# A minibinder for a TetR/AcrR family transcriptional regulator

Our target is a TetR/AcrR family transcriptional regulator.

Here is its sequence: MASRTYGDRTLSPNQEFRRAEITEATCRLLRTRGVAACTVRTIADEAGVSKGVIHYYFADVHELVELGFAQLAATYYAHIGGQAASIADPVQALWHAIVSYVAPWDAHSSMALLWCEYYVASLRAGRLGGVVAMQQAMQDLFAAVLARVSPDVVRHAGALTRHVTGTVLTQTQMPVDVPELVSEISRLTGVPAPVSVDAGCDDPHCAFHGPGPRRSRSLP

And here is the starting binder: MTYSEIEDLFEKALRSGDFIEAFFYAIGLPLMKITGSEDDPEGQKKVEKKVRRLKKAYEDDDDD

Folding the sequences together gives this model.
Amino acid sequence: MASRTYGDRTLSPNQEFRRAEITEATCRLLRTRGVAACTVRTIADEAGVSKGVIHYYFADVHELVELGFAQLAATYYAHIGGQAASIADPVQALWHAIVSYVAPWDAHSSMALLWCEYYVASLRAGRLGGVVAMQQAMQDLFAAVLARVSPDVVRHAGALTRHVTGTVLTQTQMPVDVPELVSEISRLTGVPAPVSVDAGCDDPHCAFHGPGPRRSRSLP
Amino acid sequence: MTYSEIEDLFEKALRSGDFIEAFFYAIGLPLMKITGSEDDPEGQKKVEKKVRRLKKAYEDDDDD
């Protein structure tokens, strides 16, 4: 681990390791308790450090939340994109990517809720760069997968991305009917609908199908 | 950079908690594979340029 400048400071390898541990603790809190639970106190408790140590390494809690979401996005994007890349049939790869992208994390909550919390936190902080980068990356992924199917359908990447984003954001209230989603996107893109789609991982310990934010955040 | 070099940087970034860096590497890897660019230096450059543009836009928006 090489020394790096962070803010105005160059950190030693041991300091970089401690900073990474605090960032990992923030990711655990995001995954289990959501954005509202992430405060200097709760992050310090999760990491096993004092609040002063948090203030030494990070400018504010939003920086930590942003790093935590970058980690979640990195693993999510690598997973969905990697699976699509491993499927030789371009049409099957497209449908797998679409259905796997909209699938919930688990039965307790969805990635959609966590995304909405991040969006609102970023908007309130006036720091939308992470949200924009993640949305553009998703559109670039779908454009690449569409291009494997046909150059003619690549023009639908924006509309496809908006459709799946809307599906993700509303599925906690309006559970998605996968055959209907496939039919809608098939009409939108002209890509033939498959008979069936492998929606992803059945592993109960998968990073995307593990525990989501707890219901205590969502109580009226 | 080659696909293999980006894989190593991605794993290092994840282990060190450099999650913003990890995110941008995670964009590049599947894009190279999906576009058939992992063994094509010209394709690698196109993907690298796309990822660099995304990262620059991220950095500029964060400063605003």
């Amino acid at each position: 681990m090489a020394s790096r400048t962070y803010g105005d400071r160059t950190l030693s390898p041991n300091q970089e390791f401690r900073r990474a541990e605090i960032t990992e603790a923030t990711c655990r809190l995001l995954r289990t308790r959501g954005v509202a639970a992430c405060t200097v106190r709760t992050i310090a408790d999760e990491a096993g450090v004092s609040k002063g140590v948090i203030h030494y390494y990070f400018a504010d809690v939003h920086e930590l939340v942003e790093l935590g979401f970058a980690q979640l996005a990195a693993t999510y994007y690598a997973h969905i994109g990697g699976q699509a890349a491993s499927i030789a049939d371009p049409v099957q790869a497209l449908w797998h990517a679409i259905v796997s992208y909209v699938a919930p994390w688990d039965a307790h909550s969805s990635m959609a809720l966590l995304w909405c919390e991040y969006y609102v936190a970023s908007l309130r902080a006036g720091r939308l760069g992470g949200v924009v980068a993640m949305q553009q990356a998703m559109q670039d992924l779908f454009a690449a997968v569409l291009a494997r199917v046909s150059p003619d359908v690549v023009r639908h990447a924006g509309a496809l991305t908006r459709h799946v984003t809307g599906t993700v954001l509303t599925q906690t209230q309006m559970p998605v009917d996968v055959p209907e989603l496939v039919s809608e996107i098939s009409r939108l893109t002209g890509v033939p609908a498959p008979v069936s789609v492998d929606a992803g991982c059945d592993d109960p310990h998968c990073a995307f199908h593990g525990p989501g934010p707890r219901r205590s955040r969502s109580l009226p | 950079m080659t696909y293999s070099e980006i894989e190593d940087l991605f794993e290092k970034a994840l282990r060190s908690g450099d999650f913003i860096e990890a995110f941008f590497y995670a964009i590049g890897l599947p894009l190279m594979k999906i576009t058939g660019s992992e063994d094509d230096p010209e394709g690698q450059k196109k993907v690298e340029k796309k990822v660099r543009r995304l990262k620059k836009a991220y950095e500029d928006d964060d400063d605003d």

Every structure is generated by a model, and every effect on binding is predicted from those structures, so nothing here is measured.

## The front of the binder's second helix

We begin with F19L and F24Q, and here's the deal with this variant: it is predicted to bind the target worse. In the starting binder, Phe19 rests against the target's Thr23, Cys27, Leu67, Ala70 and Gln71, while Phe24 covers target Ala133. Without those rings, the model cannot place the binder reliably, perhaps because too much nonpolar surface is gone. The starting design remains the running best.

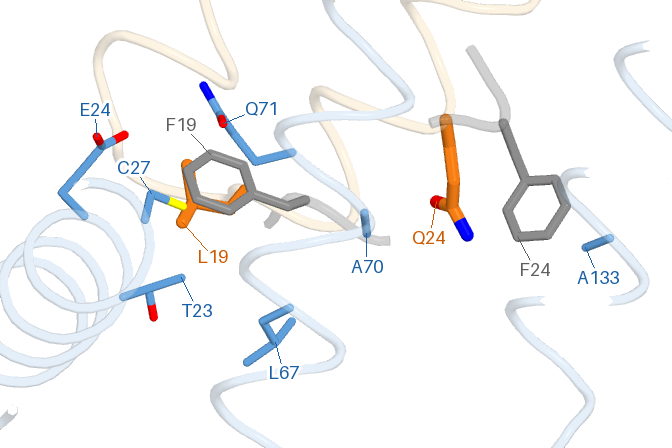
F19L and F24Q, overlaid on the earlier pose near target Leu67, Gln71 and Ala133, with old side chains gray, new ones orange and target residues blue. In every panel, a dashed line is a polar contact in that particular model; some don't hold up in repeat predictions, and the text doesn't count them.

In round two, I20V with F24V weakens predicted binding. The original side chains touch target Leu67 and Ala133, respectively. Valine probably lacks the reach, though we get no trustworthy complex to check. We keep neither.

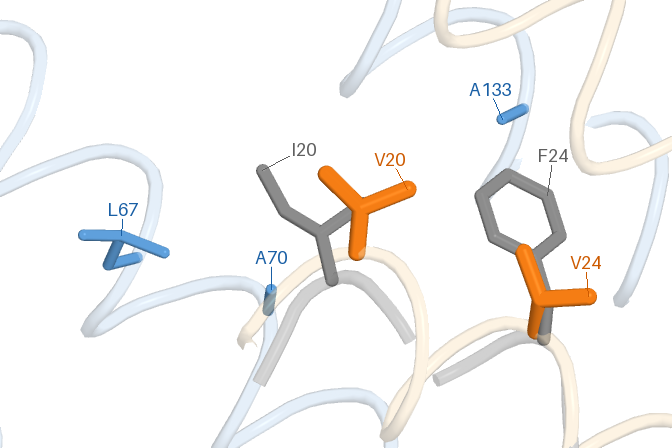
I20V and F24V, overlaid on the earlier pose beside target Leu67, Ala70 and Ala133.

## Across the binder's second and third helices

Bearing S16N, S37A and L54W, the round-three binder is predicted to bind more strongly. Its Leu54 reached only target Gln136. Trp54 extends across Ala137 and Asp140 as well, and hydrogen-bonds to that aspartate, so both the broad ring and its NH find a use. Binder position 16 only grazes the target and 37 makes no lasting contact, so tryptophan is the likeliest contributor, though it isn't tested alone. All three enter the running best.

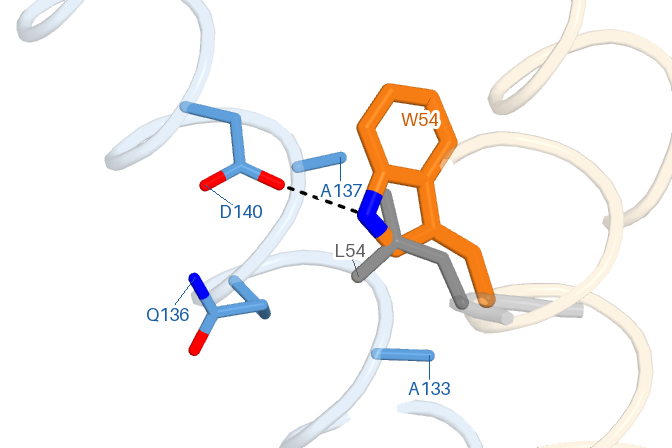
L54W beside target Gln136, Ala137 and Asp140.

So here's the deal with round four's F23L and W54G variant: it is expected to bind far worse. Binder Phe23 had nestled among target Ala73, Ala74, Tyr77, Met134 and Met138. Leucine offers less to fill that space, and glycine removes the tryptophan's ring and hydrogen bond altogether. No convincing complex forms, and the running best stands.

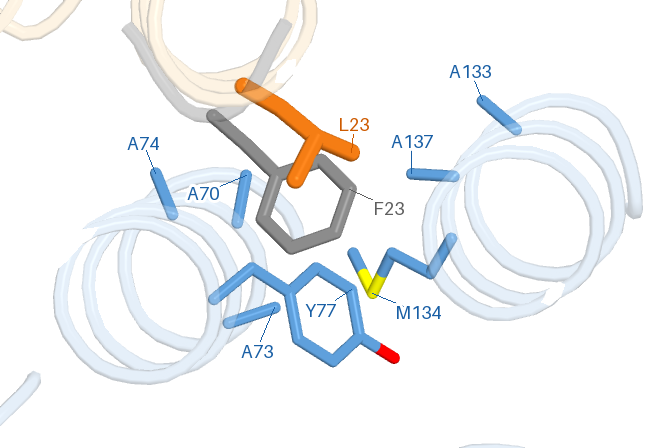
F23L among target Ala73, Ala74, Tyr77 and Met134.

In round five, A26F with D62Y greatly weakens predicted binding. The binder's small Ala26 sat against target Ala74 and Ala78, where a ring may not fit, and its Asp62 made a salt bridge with target Arg4, which tyrosine cannot do. The binder's placement becomes uncertain, and we drop both.

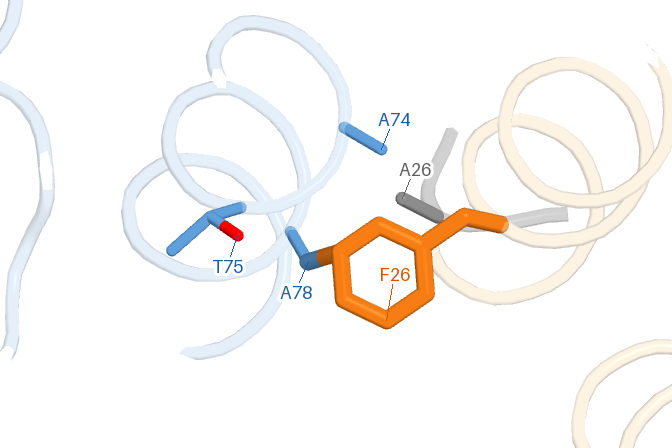
A26F next to target Ala74, Thr75 and Ala78.

With F19Y and A57D, the round-six binder has about the same predicted strength. Its Tyr19 keeps the ring contacts with target Thr23, Leu67, Ala70 and Gln71 and adds Cys27. Its Asp57, like the alanine before it, only brushes target Gly129 and Ala133. A few contacts fade elsewhere, and we keep the running best.

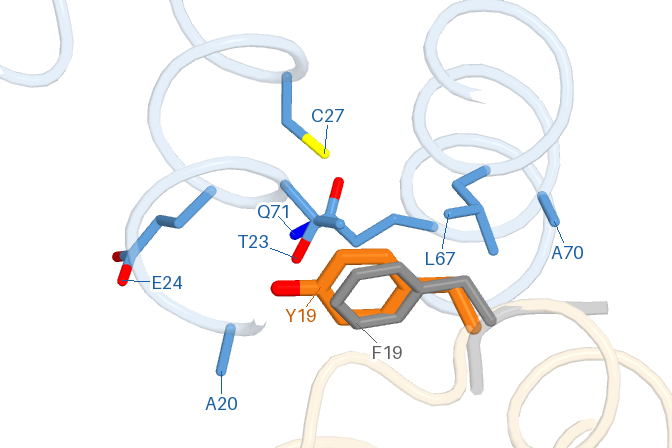
F19Y among target Thr23, Cys27, Leu67, Ala70 and Gln71.

Here's the story with round seven's L31I and Y58F variant: it is predicted to bind far better. Binder Leu31 only skimmed target Asp140, Leu141 and Ala144, whereas isoleucine, branched nearer the backbone, settles against them. Binder Phe58, lacking the hydroxyl, keeps target Gly130 and adds Ala133. Closer nonpolar packing may explain the gain, but the whole binder also shifts, moving its Phe19 toward target Arg19 and Ala20. We can't divide the credit, and both substitutions go forward.

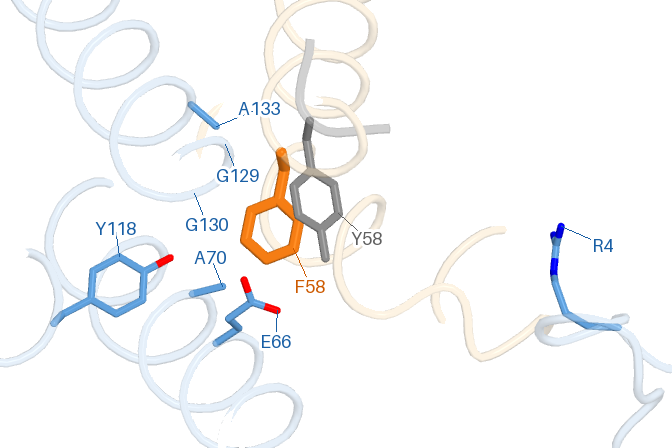
Y58F near target Glu66, Gly130 and Ala133.

## Around the target's Tyr77 and Leu141

In round eight, I27V with G28A improves predicted binding. The binder's shorter Val27 stays on target Tyr77 and trades Ala74 for Ala137, while its Phe19 returns to target Thr23 and Leu67. Binder position 28 has no persistent contact either way, so alanine might help by steadying the helix. This is our new running best.

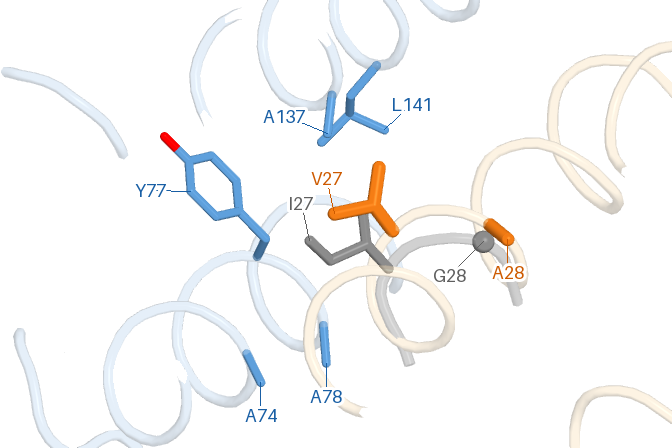
I27V and G28A, with target Ala74, Tyr77 and Ala137.

Carrying F19N, I20S and W54L, the round-nine binder is expected to bind far less strongly. Small polar groups replace Phe19 and Ile20, which together covered the patch around target Glu66, Leu67 and Ala70, and leucine cannot hydrogen-bond to target Asp140. With both patches presumably undermined, the model finds no dependable arrangement, so we discard the set.

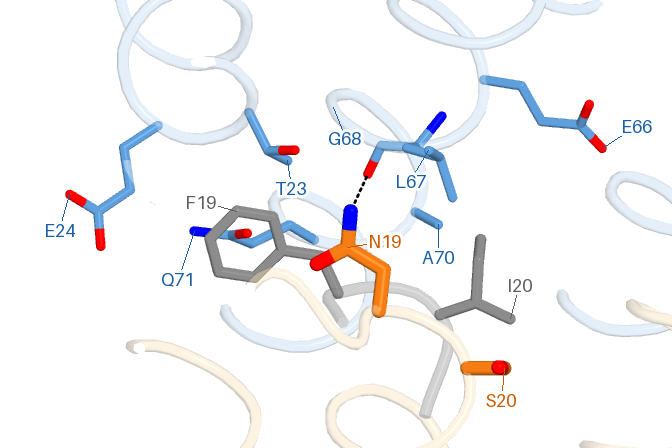
F19N and I20S near target Thr23, Glu66, Leu67 and Ala70.

Now, the deal with round ten's P30A and G43A variant is that it binds better in the model. Binder Pro30 touched target Gly81 and Leu141, alanine keeps only Leu141, and binder position 43 stays out of contact. So the contacts offer little explanation, although the binder's Phe23 does gain target Met138. Proline and glycine both tend to destabilize helices, which suggests a firmer fold. Both alanines join the running best.

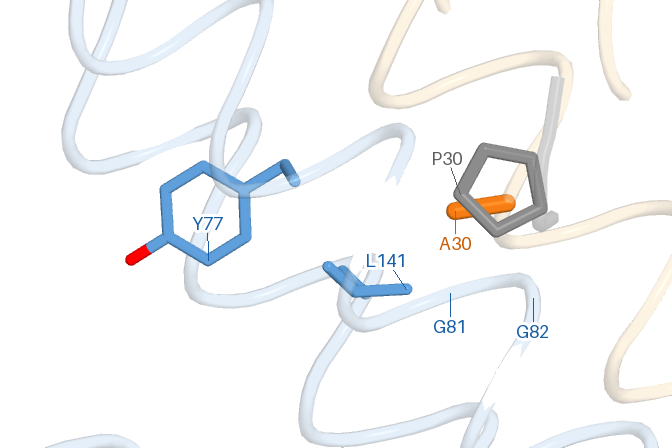
P30A beside target Tyr77, Gly81 and Leu141.

In round eleven, I31L with W54L weakens predicted binding. Both restore the binder's original leucines. Position 31 lets go of target Ala144, and position 54 loses its packing and hydrogen bond with target Asp140. That supports our earlier reading that shape and a donor matter here, beyond simple greasiness. We hold on to Ile31 and Trp54.

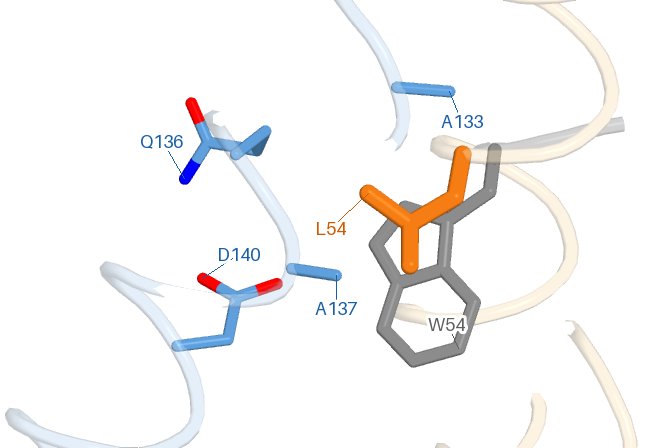
W54L alongside target Gln136, Ala137 and Asp140.

## The pocket at the target's Met134 and its surroundings

Bearing F23Y and A26V, the round-twelve binder is predicted to bind much less strongly. Its Tyr23 gains a hydrogen bond to the backbone of target Met134 but loses Met138. Its Val26 still meets target Ala74 and Ala78. Burying a hydroxyl may cost more than the bond repays, or valine may crowd a close fit. Neither is kept.

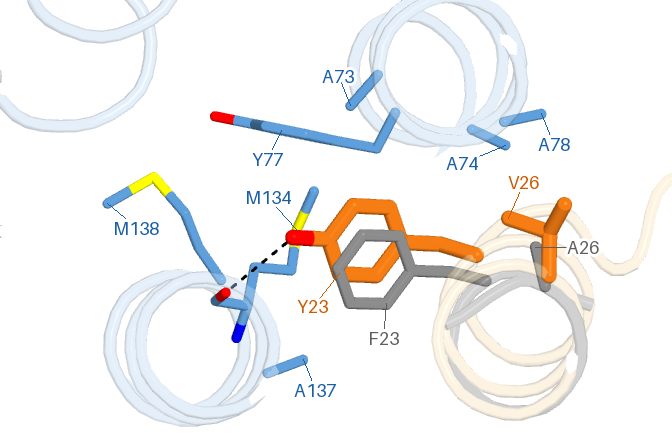
F23Y and A26V among target Ala74, Ala78, Met134 and Met138.

Here's the deal with F19Y, A26G and D61R in round thirteen: predicted binding is far worse. Binder Gly26 loses target Ala74 and Ala78, and binder Arg61 gives up the aspartate's hydrogen bond to the backbone of target Gly129. The new tyrosine actually hydrogen-bonds to target Glu24 and Gln71. Since it was tolerated in round six, I suspect the other two, but all three are dropped.

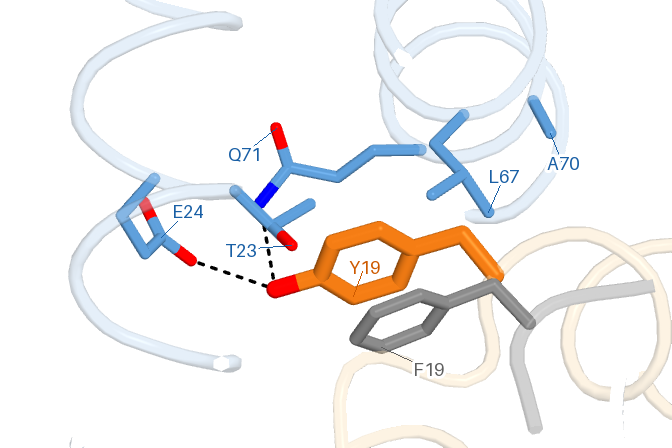
F19Y near target Thr23, Glu24 and Gln71.

In round fourteen, F23W with E59I sharply weakens predicted binding. The binder's larger ring reaches target Met111 but leaves Ala74, Ala137 and Met138, and its Phe19 comes away from target Thr23 and Gln71. Binder Glu59 had only a glancing contact with target Met1, so an oversized ring seems the likelier cause. The running best is unchanged.

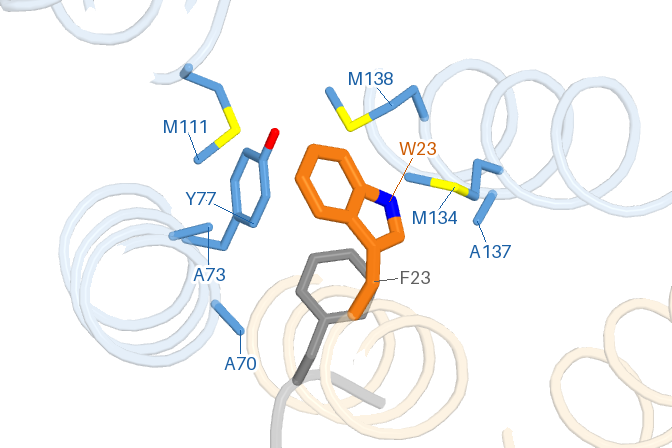
F23W among target Tyr77, Met111, Met134 and Met138.

## The rim and the adjoining nonpolar face

With R53K and K55D, the round-fifteen binder is expected to bind far less strongly. Its Arg53 lightly touched target Gln136 and Asp140, its Lys55 lightly touched target Met1, and neither replacement holds a contact. Some packing slips elsewhere, but the contacts don't readily explain so large a drop. We leave both behind.

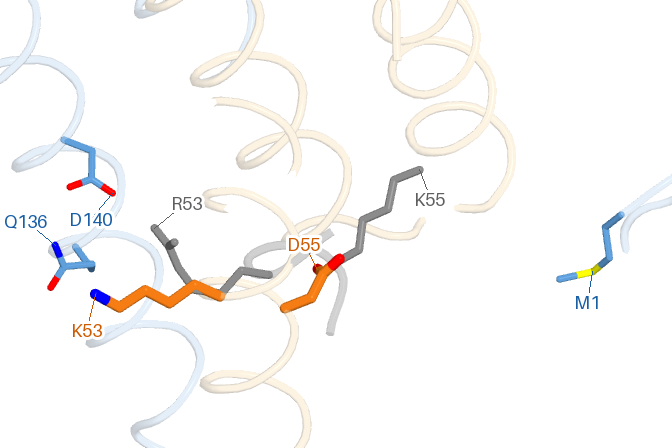
R53K and K55D, with target Met1, Gln136 and Asp140.

The story with round sixteen's N16R, I20V and I31E variant is that it binds far worse in the model. Binder Arg16 picks up target Glu16 and Arg19, and binder Val20 adds target Ala70. But the glutamate at 31 retains only target Ala144, losing Asp140 and Leu141. An acid beside an aspartate and a leucine plausibly outweighs those gains. None goes forward.

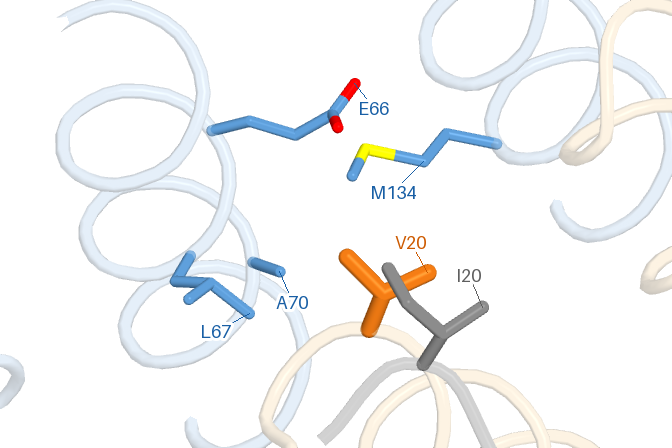
I20V near target Glu66, Leu67 and Ala70.

In round seventeen, combining F19A, F24L and A30G greatly weakens predicted binding. Each binder side chain shrinks: position 19 loses target Thr23 and Gln71, position 24 loses Ala137, and position 30 scarcely reaches Leu141. Lost packing and a floppier helix could both contribute, and we keep the running best.

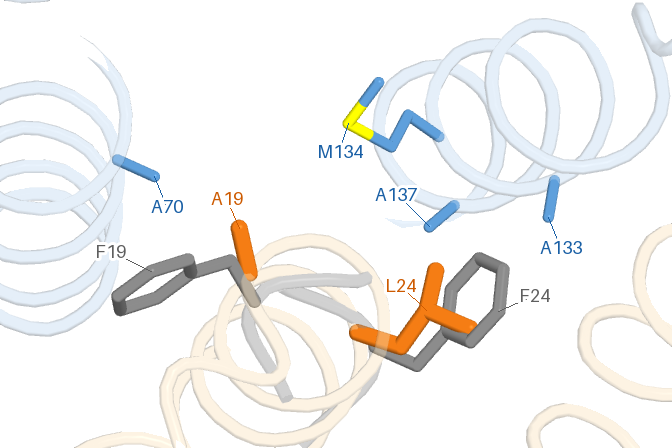
F19A and F24L near target Ala70, Ala133 and Ala137, with the old binder overlaid on the new pose.

## The interface as a whole

The best design overall comes from round ten and is predicted to bind far better than the start, in a confidently modelled complex. It carries S16N, I27V, G28A, P30A, L31I, S37A, G43A, L54W and Y58F.

Here is its sequence: MTYSEIEDLFEKALRNGDFIEAFFYAVALAIMKITGAEDDPEAQKKVEKKVRRWKKAFEDDDDD

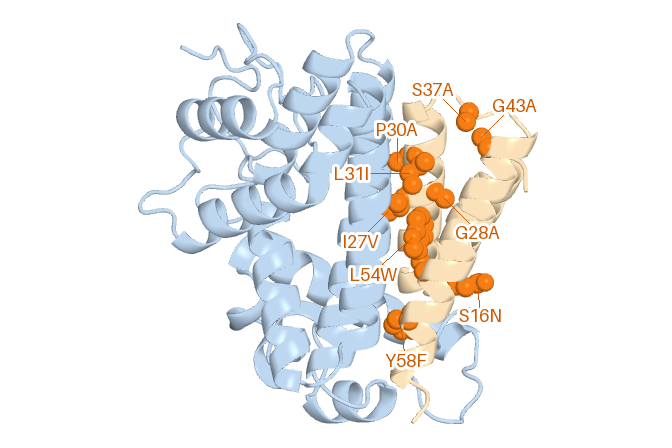
The final complex, with the target pale blue, the binder pale orange and side chains that differ from the start as orange spheres.

So what does this target want? Substitutions always came in groups, so each position's role is an inference. The predictions favor a closely fitted nonpolar face on the binder's second helix. At its center, Phe23 fills the pocket lined by target Tyr77, Met134 and Met138. Around it, the binder does best with aromatic rings at 19 and 24, isoleucine at 20, alanine at 26 and 30, valine at 27, and isoleucine at 31 against target Leu141 and Ala144.

On the binder's third helix, they favor Trp54 hydrogen-bonded to target Asp140, Phe58 over target Gly130, and Asp61 engaging the backbone of target Gly129. Away from the contacts, they lean toward alanine over glycine within helices.

They disfavor variants that resize the binder's Phe23 or give it a hydroxyl, enlarge or remove the side chain at 26, put an acid at 31 or 55, or strip away the aromatic rings. And an extra hydrogen bond doesn't appear to make up for lost packing.